# Fitting an antibody to a charged loop and a hydrophobic helix

How can one binding site suit both charged groups, which need polar partners when they leave water, and hydrocarbon side chains, which need close packing? The target, a UPF0033 domain-containing protein from Actinomycetes, presents both side by side. None of the binders here has been made or assayed: all structures and binding effects are predictions.

Target sequence: MTGEVDLDARGLRCPLPVIELARLARDLPPGRTLVALADDPAAEADIPAWARMRGHTVTLERRGAHTAYVVVLG

Starting antibody Fv: VH: QVQLVQSGAEVKKPGSSVKVSCKASGGTFSTSYISWVRQAPGQGLEWMGGIVALYNSTNYAQKFQGRVTITADESTSTAYMELSSLRSEDTAVYYCARFIIRKKSFEFWGQGTLVTVSS VL: DIQMTQSPSSLSASVGDRVTITCRASQSIDKFLNWYQQKPGKAPKLLIYAASKLQSGVPSRFSGSGSGTDFTLTISSLQPEDFATYYCQQTATDSFTFGQGTKVEIK

The two are predicted to dock like this:
Amino acid sequence: MTGEVDLDARGLRCPLPVIELARLARDLPPGRTLVALADDPAAEADIPAWARMRGHTVTLERRGAHTAYVVVLG
Amino acid sequence: QVQLVQSGAEVKKPGSSVKVSCKASGGTFSTSYISWVRQAPGQGLEWMGGIVALYNSTNYAQKFQGRVTITADESTSTAYMELSSLRSEDTAVYYCARFIIRKKSFEFWGQGTLVTVSS
Amino acid sequence: DIQMTQSPSSLSASVGDRVTITCRASQSIDKFLNWYQQKPGKAPKLLIYAASKLQSGVPSRFSGSGSGTDFTLTISSLQPEDFATYYCQQTATDSFTFGQGTKVEIK
């Protein structure tokens, strides 16, 4: 992807990153990609679990102090 | 449209507690992040803490840890802030505000509730 | 907690003046800085988020700039309705903090 960020949730604790990511995803069609940044370690469990429940796929790109979550909507 | 309507002004004695309500309409209450911010007369704004109702997930400013309790009732779409062991310096206007996650900012505010602590 | 320090604490200006208010964070907050306007007896109103993004419905004479530790709110041509107190706020951490405020008064 071109590095566009759809949600910058750095500094926010769970459950805020996954809540907003789910909101953004709700109205988008399958095949779309969303990129979220988060630095709360809990997001490394929360976001993949949410993606699994919704039939999305997620790739984690670690960037030092935070992680980029690249979600492809199912 | 999002609206936050707070309970009315209160007069309290030192040592007592106060519980202020914030009824939300518009938007989805269960996943909203509702925070409380106070302002003493002639002073600035001070964030106290907030809650996400669905997860009963709270976060408190260090200064208020142990004295503030923030709760939410999904059935009435209402958040509450209770401050205990009141002192005269707790006299302030207490605002609830909705945090907009993608903006990381407080876009919607209640009208404020004056709490006066005096003997 | 991250301390936010505004300058000046108050200022007097005339309609049409360019007004500049600064906000300094005690440590880097990247671009996670908001500006609010508050009039007496009213709740704060969001003006600027993410340091420089203008909130919907806010006049274009308001602008924000900066990143890291030093931030500026500018009113390019002060209007009568702009006499108010202005607050910066960091949201880079989960313990949000405000500056002490800057009161803009009529000269």
């Amino acid at each position: 992807m071109t590095g566009e960020v759809d949600l910058d949730a750095r500094g926010l604790r769970c459950p805020l990153p996954v809540i907003e990511l789910a909101r953004l995803a709700r109205d988008l069609p399958p095949g779309r990609t969303l990129v979220a940044l988060a630095d709360d370690p809990a997001a490394e469990a929360d976001i993949p679990a949410w993606a699994r429940m919704r039939g999305h796929t997620v790739t984690l790109e670690r960037r030092g102090a935070h992680t980029a979550y690249v979600v492809v909507l199912g | 449209q999002v609206q936050l309507v707070q309970s009315g002004a209160e007069v309290k004695k030192p040592g007592s507690s106060v519980k202020v309500s914030c009824k939300a309409s518009g938007g989805t209450f269960s996943t909203s992040y509702i925070s409380w911010v106070r302002q003493a007369p002639g002073q600035g704004l001070e964030w106290m803490g907030g809650i996400v109702a669905l997860y009963n997930s709270t976060n408190y400013a260090q200064k208020f840890q142990g004295r503030v309790t923030i709760t939410a009732d999904e059935s009435t779409s209402t958040a509450y802030m209770e401050l205990s062991s009141l002192r005269s310096e707790d006299t302030a206007v207490y605002y609830c505000a909705r945090f907009i996650i993608r903006k990381k900012s407080f876009e919607f505010w209640g009208q404020g509730t004056l709490v006066t602590v005096s003997s | 907690d991250i301390q936010m320090t505004q300058s000046p604490s108050s200022l007097s200006a005339s309609v049409g003046d360019r007004v500049t208010i600064t906000c300094r964070a005690s440590q880097s907050i990247d671009k996670f800085l908001n500006w609010y306007q508050q009039k007496p007896g009213k709740a704060p109103k969001l003006l600027i988020y993410a340091a420089s993004k203008l909130q919907s419905g806010v006049p274009s004479r308001f602008s924000g700039s900066g990143s890291g530790t030093d931030f500026t709110l500018t009113i390019s041509s002060l209007q009568p309705e702009d006499f108010a107190t202005y607050y910066c706020q960091q949201t880079a951490t989960d313990s949000f903090t405000f500056g002490q405020g800057t009161k803009v008064e009529i000269k």

The site combines a loop carrying D8, R10, L12, R13 and P15 with a helix carrying L16, I19, E20 and R23. Antibody residues are marked HC (heavy chain) or LC (light chain), and unmarked residues belong to the target. Numbering is sequential along each chain. Each variant is compared with the reference, the best design so far.

## LC D30→L

What happens when leucine replaces an acid in CDR-L1? Predicted affinity hardly moves, and the reference stays. LC D30 forms a salt bridge with R10, whereas leucine only grazes that arginine. The bridge appears to add little, as is common when water competes for both charges.

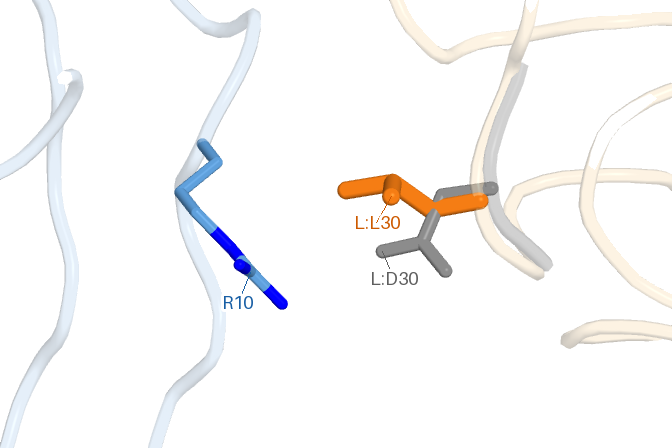
LC D30→L beside R10, with the old side chain in gray, the new one in orange and the target in blue. Here and below, any dashes link polar atoms that lie close in one sampled model; the text follows the consensus of the predictions, so the two can differ.

## HC K104→R

Does it matter which basic residue occupies this CDR-H3 position? Predicted affinity rises with arginine, and this variant becomes the reference.

Both residues hydrogen-bond to the backbone of D8 and R10 and rest against L12. Arginine gives up contact with A9 but adds a salt bridge to D8, perhaps because its broad guanidinium group can reach several oxygens at once. Elsewhere, HC N59 gains a hydrogen bond to R13, and LC F32 loses contact with R10.

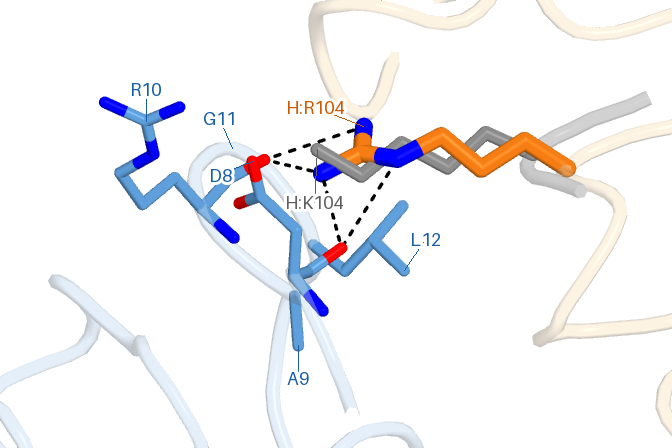
HC K104→R with target residues D8 through L12.

## LC T93→Q

What does a longer polar side chain do in CDR-L3? The variant scores level with the reference and is not kept. Threonine and glutamine both just brush G11. The HC N59 hydrogen bond to R13 and the HC R104 salt bridge to D8 disappear, suggesting that neither alone explains arginine's advantage.

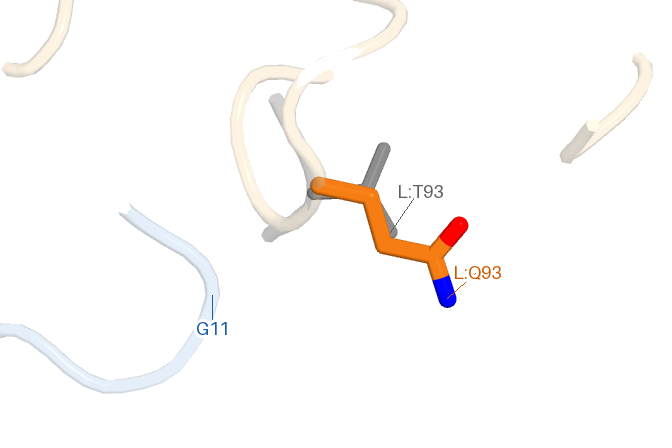
LC T93→Q beside G11.

## HC I101→N

How does an amide fare in place of this CDR-H3 isoleucine? Predicted affinity falls sharply. HC I101 lies against L16, I19 and E20 on the helix, while the asparagine variant cannot be placed reliably on the target. A polar group is probably a poor cover for this largely hydrophobic patch.

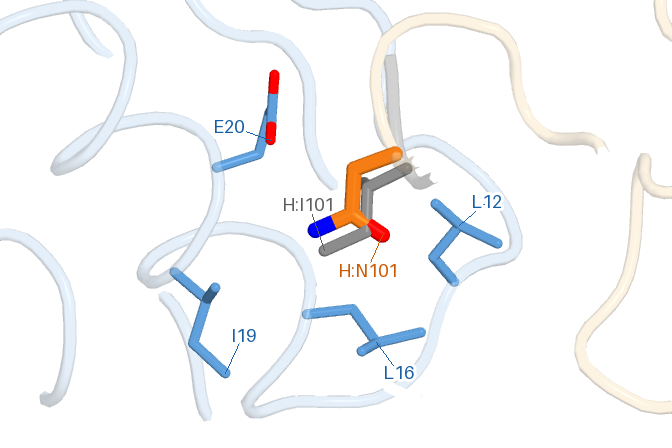
HC I101→N, laid onto the earlier pose, with L12, L16, I19 and E20.

## LC T91→I

What if a CDR-L3 threonine near L12 becomes isoleucine? This variant scores far below the reference. LC T91 makes only glancing contact with L12, and the replacement yields no dependable binding geometry. So faint a contact does not explain the loss, though extra bulk might disturb the antibody's own loops.

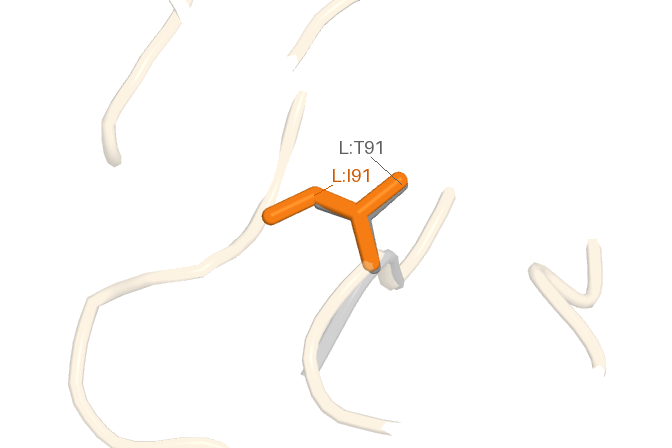
LC T91→I, laid onto the earlier pose, with no target residue close enough to draw.

## HC I101→L

Are leucine and isoleucine interchangeable here? No: the replacement brings a large fall in predicted affinity. Leucine keeps L16 and E20 and reaches L7 and L12, but loses I19. Since the two isomers are similarly hydrophobic, the position of the branch seems to matter.

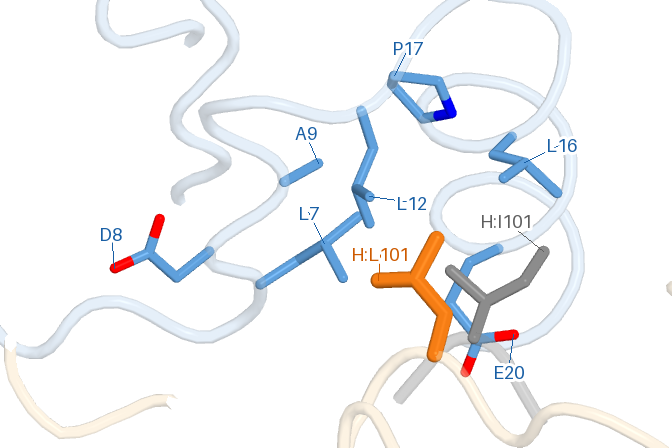
HC I101→L among target residues including L7, L12, L16 and E20.

## LC D94→G

What follows from removing this CDR-L3 side chain? Predicted affinity falls steeply. LC D94 lies against R13 and forms a salt bridge with it, while its backbone hydrogen-bonds to that of G11. With glycine, the antibody adopts a different pose, and the position only skims R13, C14 and L16. Lost charge pairing and added flexibility could both contribute.

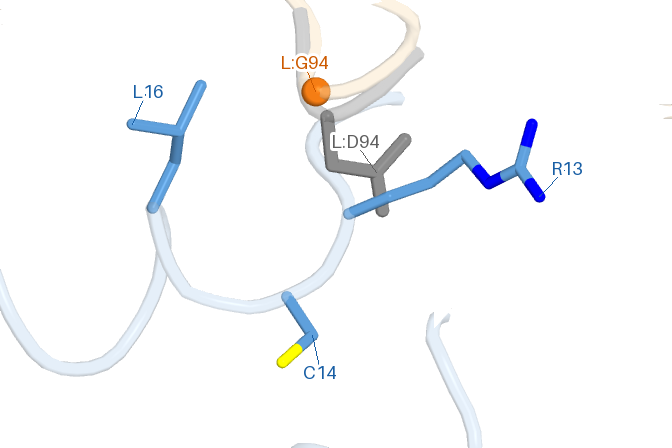
LC D94→G with R13, C14 and L16, the old binder laid onto the new pose.

## LC D94→E

And if the same acid is lengthened? The variant scores about the same as the reference, so aspartate stays. Glutamate keeps the R13 salt bridge, trades the G11 hydrogen bond for one to the R13 backbone, and touches L12. Taken with glycine's result, this suggests that an acid facing R13 matters more than its exact length.

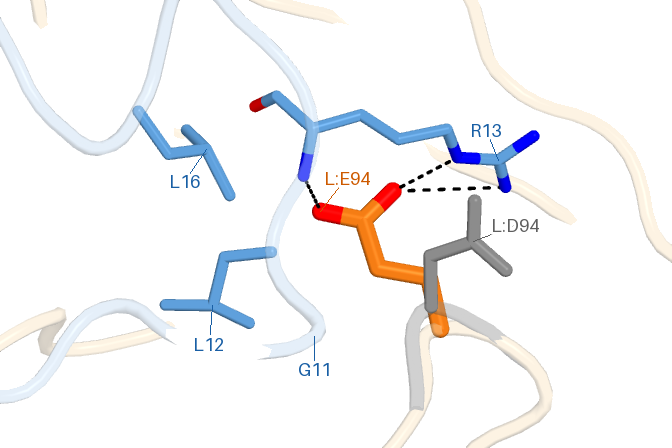
LC D94→E with G11, L12, R13 and L16.

## LC A92→Y

How does an aromatic ring compare with a methyl group in CDR-L3? Tyrosine scores below the reference. Alanine lightly touches R10 and G11, and tyrosine adds only a faint contact with L12. The contacts give no clear cause, although the ring may be awkward to accommodate.

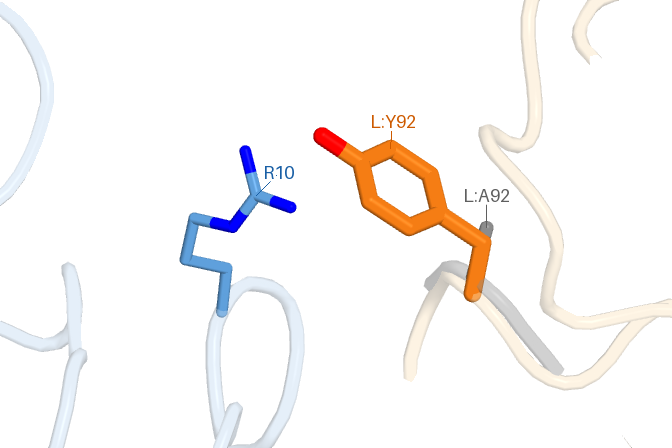
LC A92→Y beside R10.

## HC I101→M

What does a flexible, unbranched side chain do against the helix? Predicted affinity falls, and isoleucine remains. Methionine keeps E20 but exchanges L16 and I19 for L7, A9 and L12, while LC D94 also gains contact with L12. These additions apparently cannot make up for the lost helix packing.

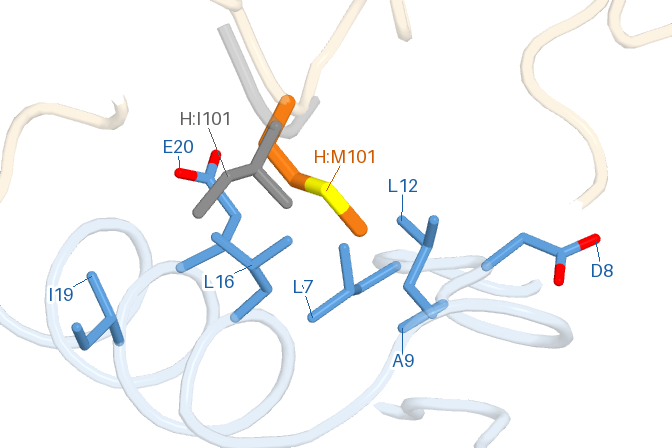
HC I101→M with target residues including L7, A9, L12, L16, I19 and E20.

## HC R104→V

Can a short hydrophobic residue stand in for the arginine? Valine scores far below the reference. HC R104 bonds to the backbone of D8 and R10, pairs with the D8 side chain and touches L12; with valine, no trustworthy complex emerges. Valine lacks the reach, charge and hydrogen-bond donors that lysine and arginine share, a likely reason for the loss.

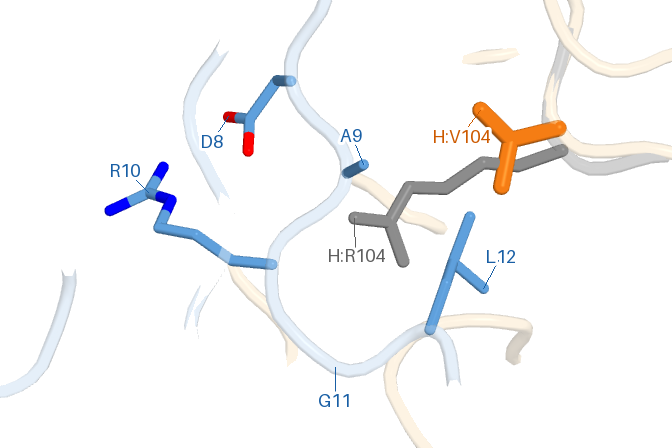
HC R104→V, laid onto the earlier pose, with D8 through L12.

## HC Y33→F

What is the effect of deleting a hydroxyl in CDR-H1? The variant scores above the reference and takes its place. Both rings sit against L16, so the contacts do not explain the gain. Phenylalanine may avoid the cost of partly burying a hydroxyl beside a leucine.

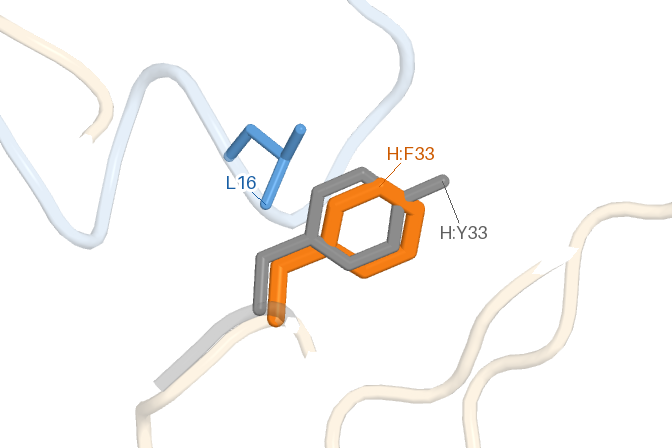
HC Y33→F beside L16.

## HC Y55→G

How much does this CDR-H2 ring contribute? Predicted affinity is essentially unchanged without it, and the reference keeps tyrosine. HC Y55 covers P15 and I19, whereas glycine makes no lasting contact, and HC V52 loses its contact with I19 too. Even a large side chain at the interface can apparently be dispensable.

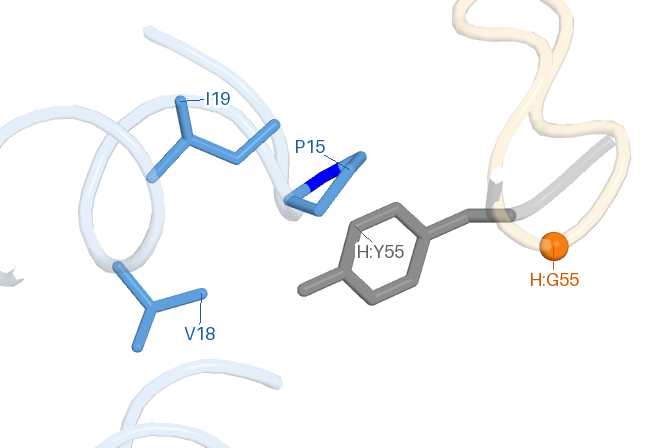
HC Y55→G with P15, V18 and I19.

## HC I101→M alongside HC F33

How does methionine fare now that the reference carries HC F33? It scores far below that reference. Again it leaves L16 and I19 for L7, A9 and L12, and this time HC F99 also shifts from L16 to L12. Every replacement of HC I101 with a reliable pose loses I19, suggesting that isoleucine's shape particularly suits the helix.

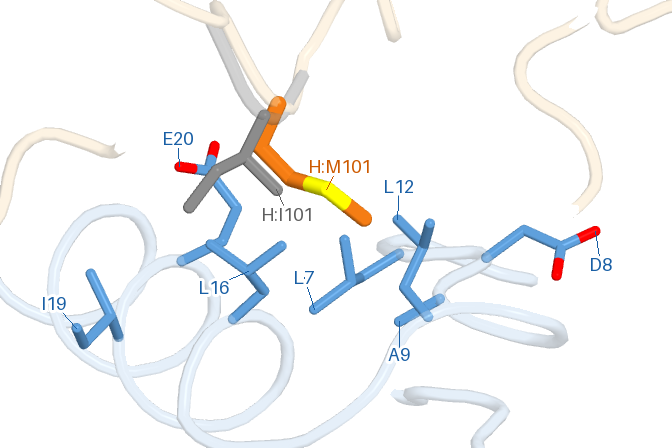
HC I101→M with nearby target residues including L7, L12, L16, I19 and E20.

## LC F32→Y

What does adding a hydroxyl do in CDR-L1? Predicted affinity holds steady, and the replacement is not carried forward. Tyrosine keeps the ring's contact with D8 and adds a hydrogen bond to it. That bond may merely repay the cost of displacing water.

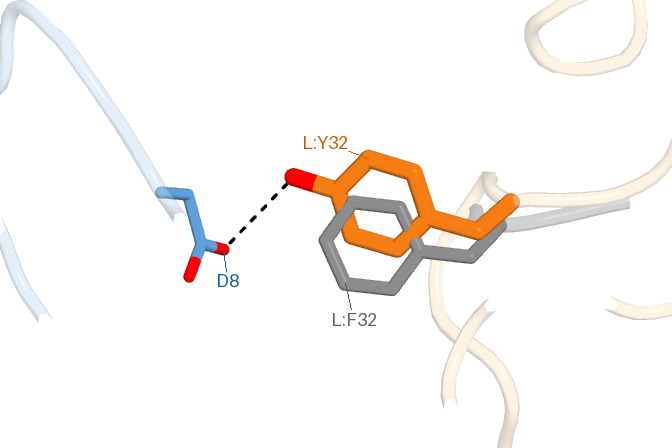
LC F32→Y beside D8.

## The resulting design

The best design carries HC K104→R and HC Y33→F. It scores far above the starting antibody, and its interface is predicted with confidence.

Final sequence: VH: QVQLVQSGAEVKKPGSSVKVSCKASGGTFSTSFISWVRQAPGQGLEWMGGIVALYNSTNYAQKFQGRVTITADESTSTAYMELSSLRSEDTAVYYCARFIIRKRSFEFWGQGTLVTVSS VL: DIQMTQSPSSLSASVGDRVTITCRASQSIDKFLNWYQQKPGKAPKLLIYAASKLQSGVPSRFSGSGSGTDFTLTISSLQPEDFATYYCQQTATDSFTFGQGTKVEIK

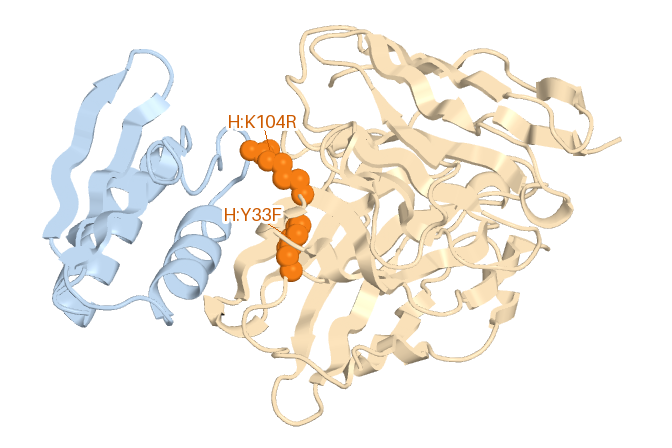
The whole final complex, with the target in pale blue, the binder in pale orange, and HC F33 and HC R104 as orange spheres.

## What this target wants from a binder

On the helix, the predictions favor closely fitted hydrophobic side chains: isoleucine at HC 101 against L16, I19 and E20, and phenylalanine over tyrosine at HC 33 against L16. On the loop, they favor a long, basic hydrogen-bond donor at HC 104, preferably arginine, for the backbone of D8 and R10, and either aspartate or glutamate at LC 94 for R13.

LC 30, LC 32, LC 93 and HC 55 each tolerate the one replacement tried, even where a contact is gained or lost. The predictions argue against bulkier residues at LC 91 and LC 92, glycine at LC 94, valine at HC 104, and exchanging HC I101 even for leucine or methionine.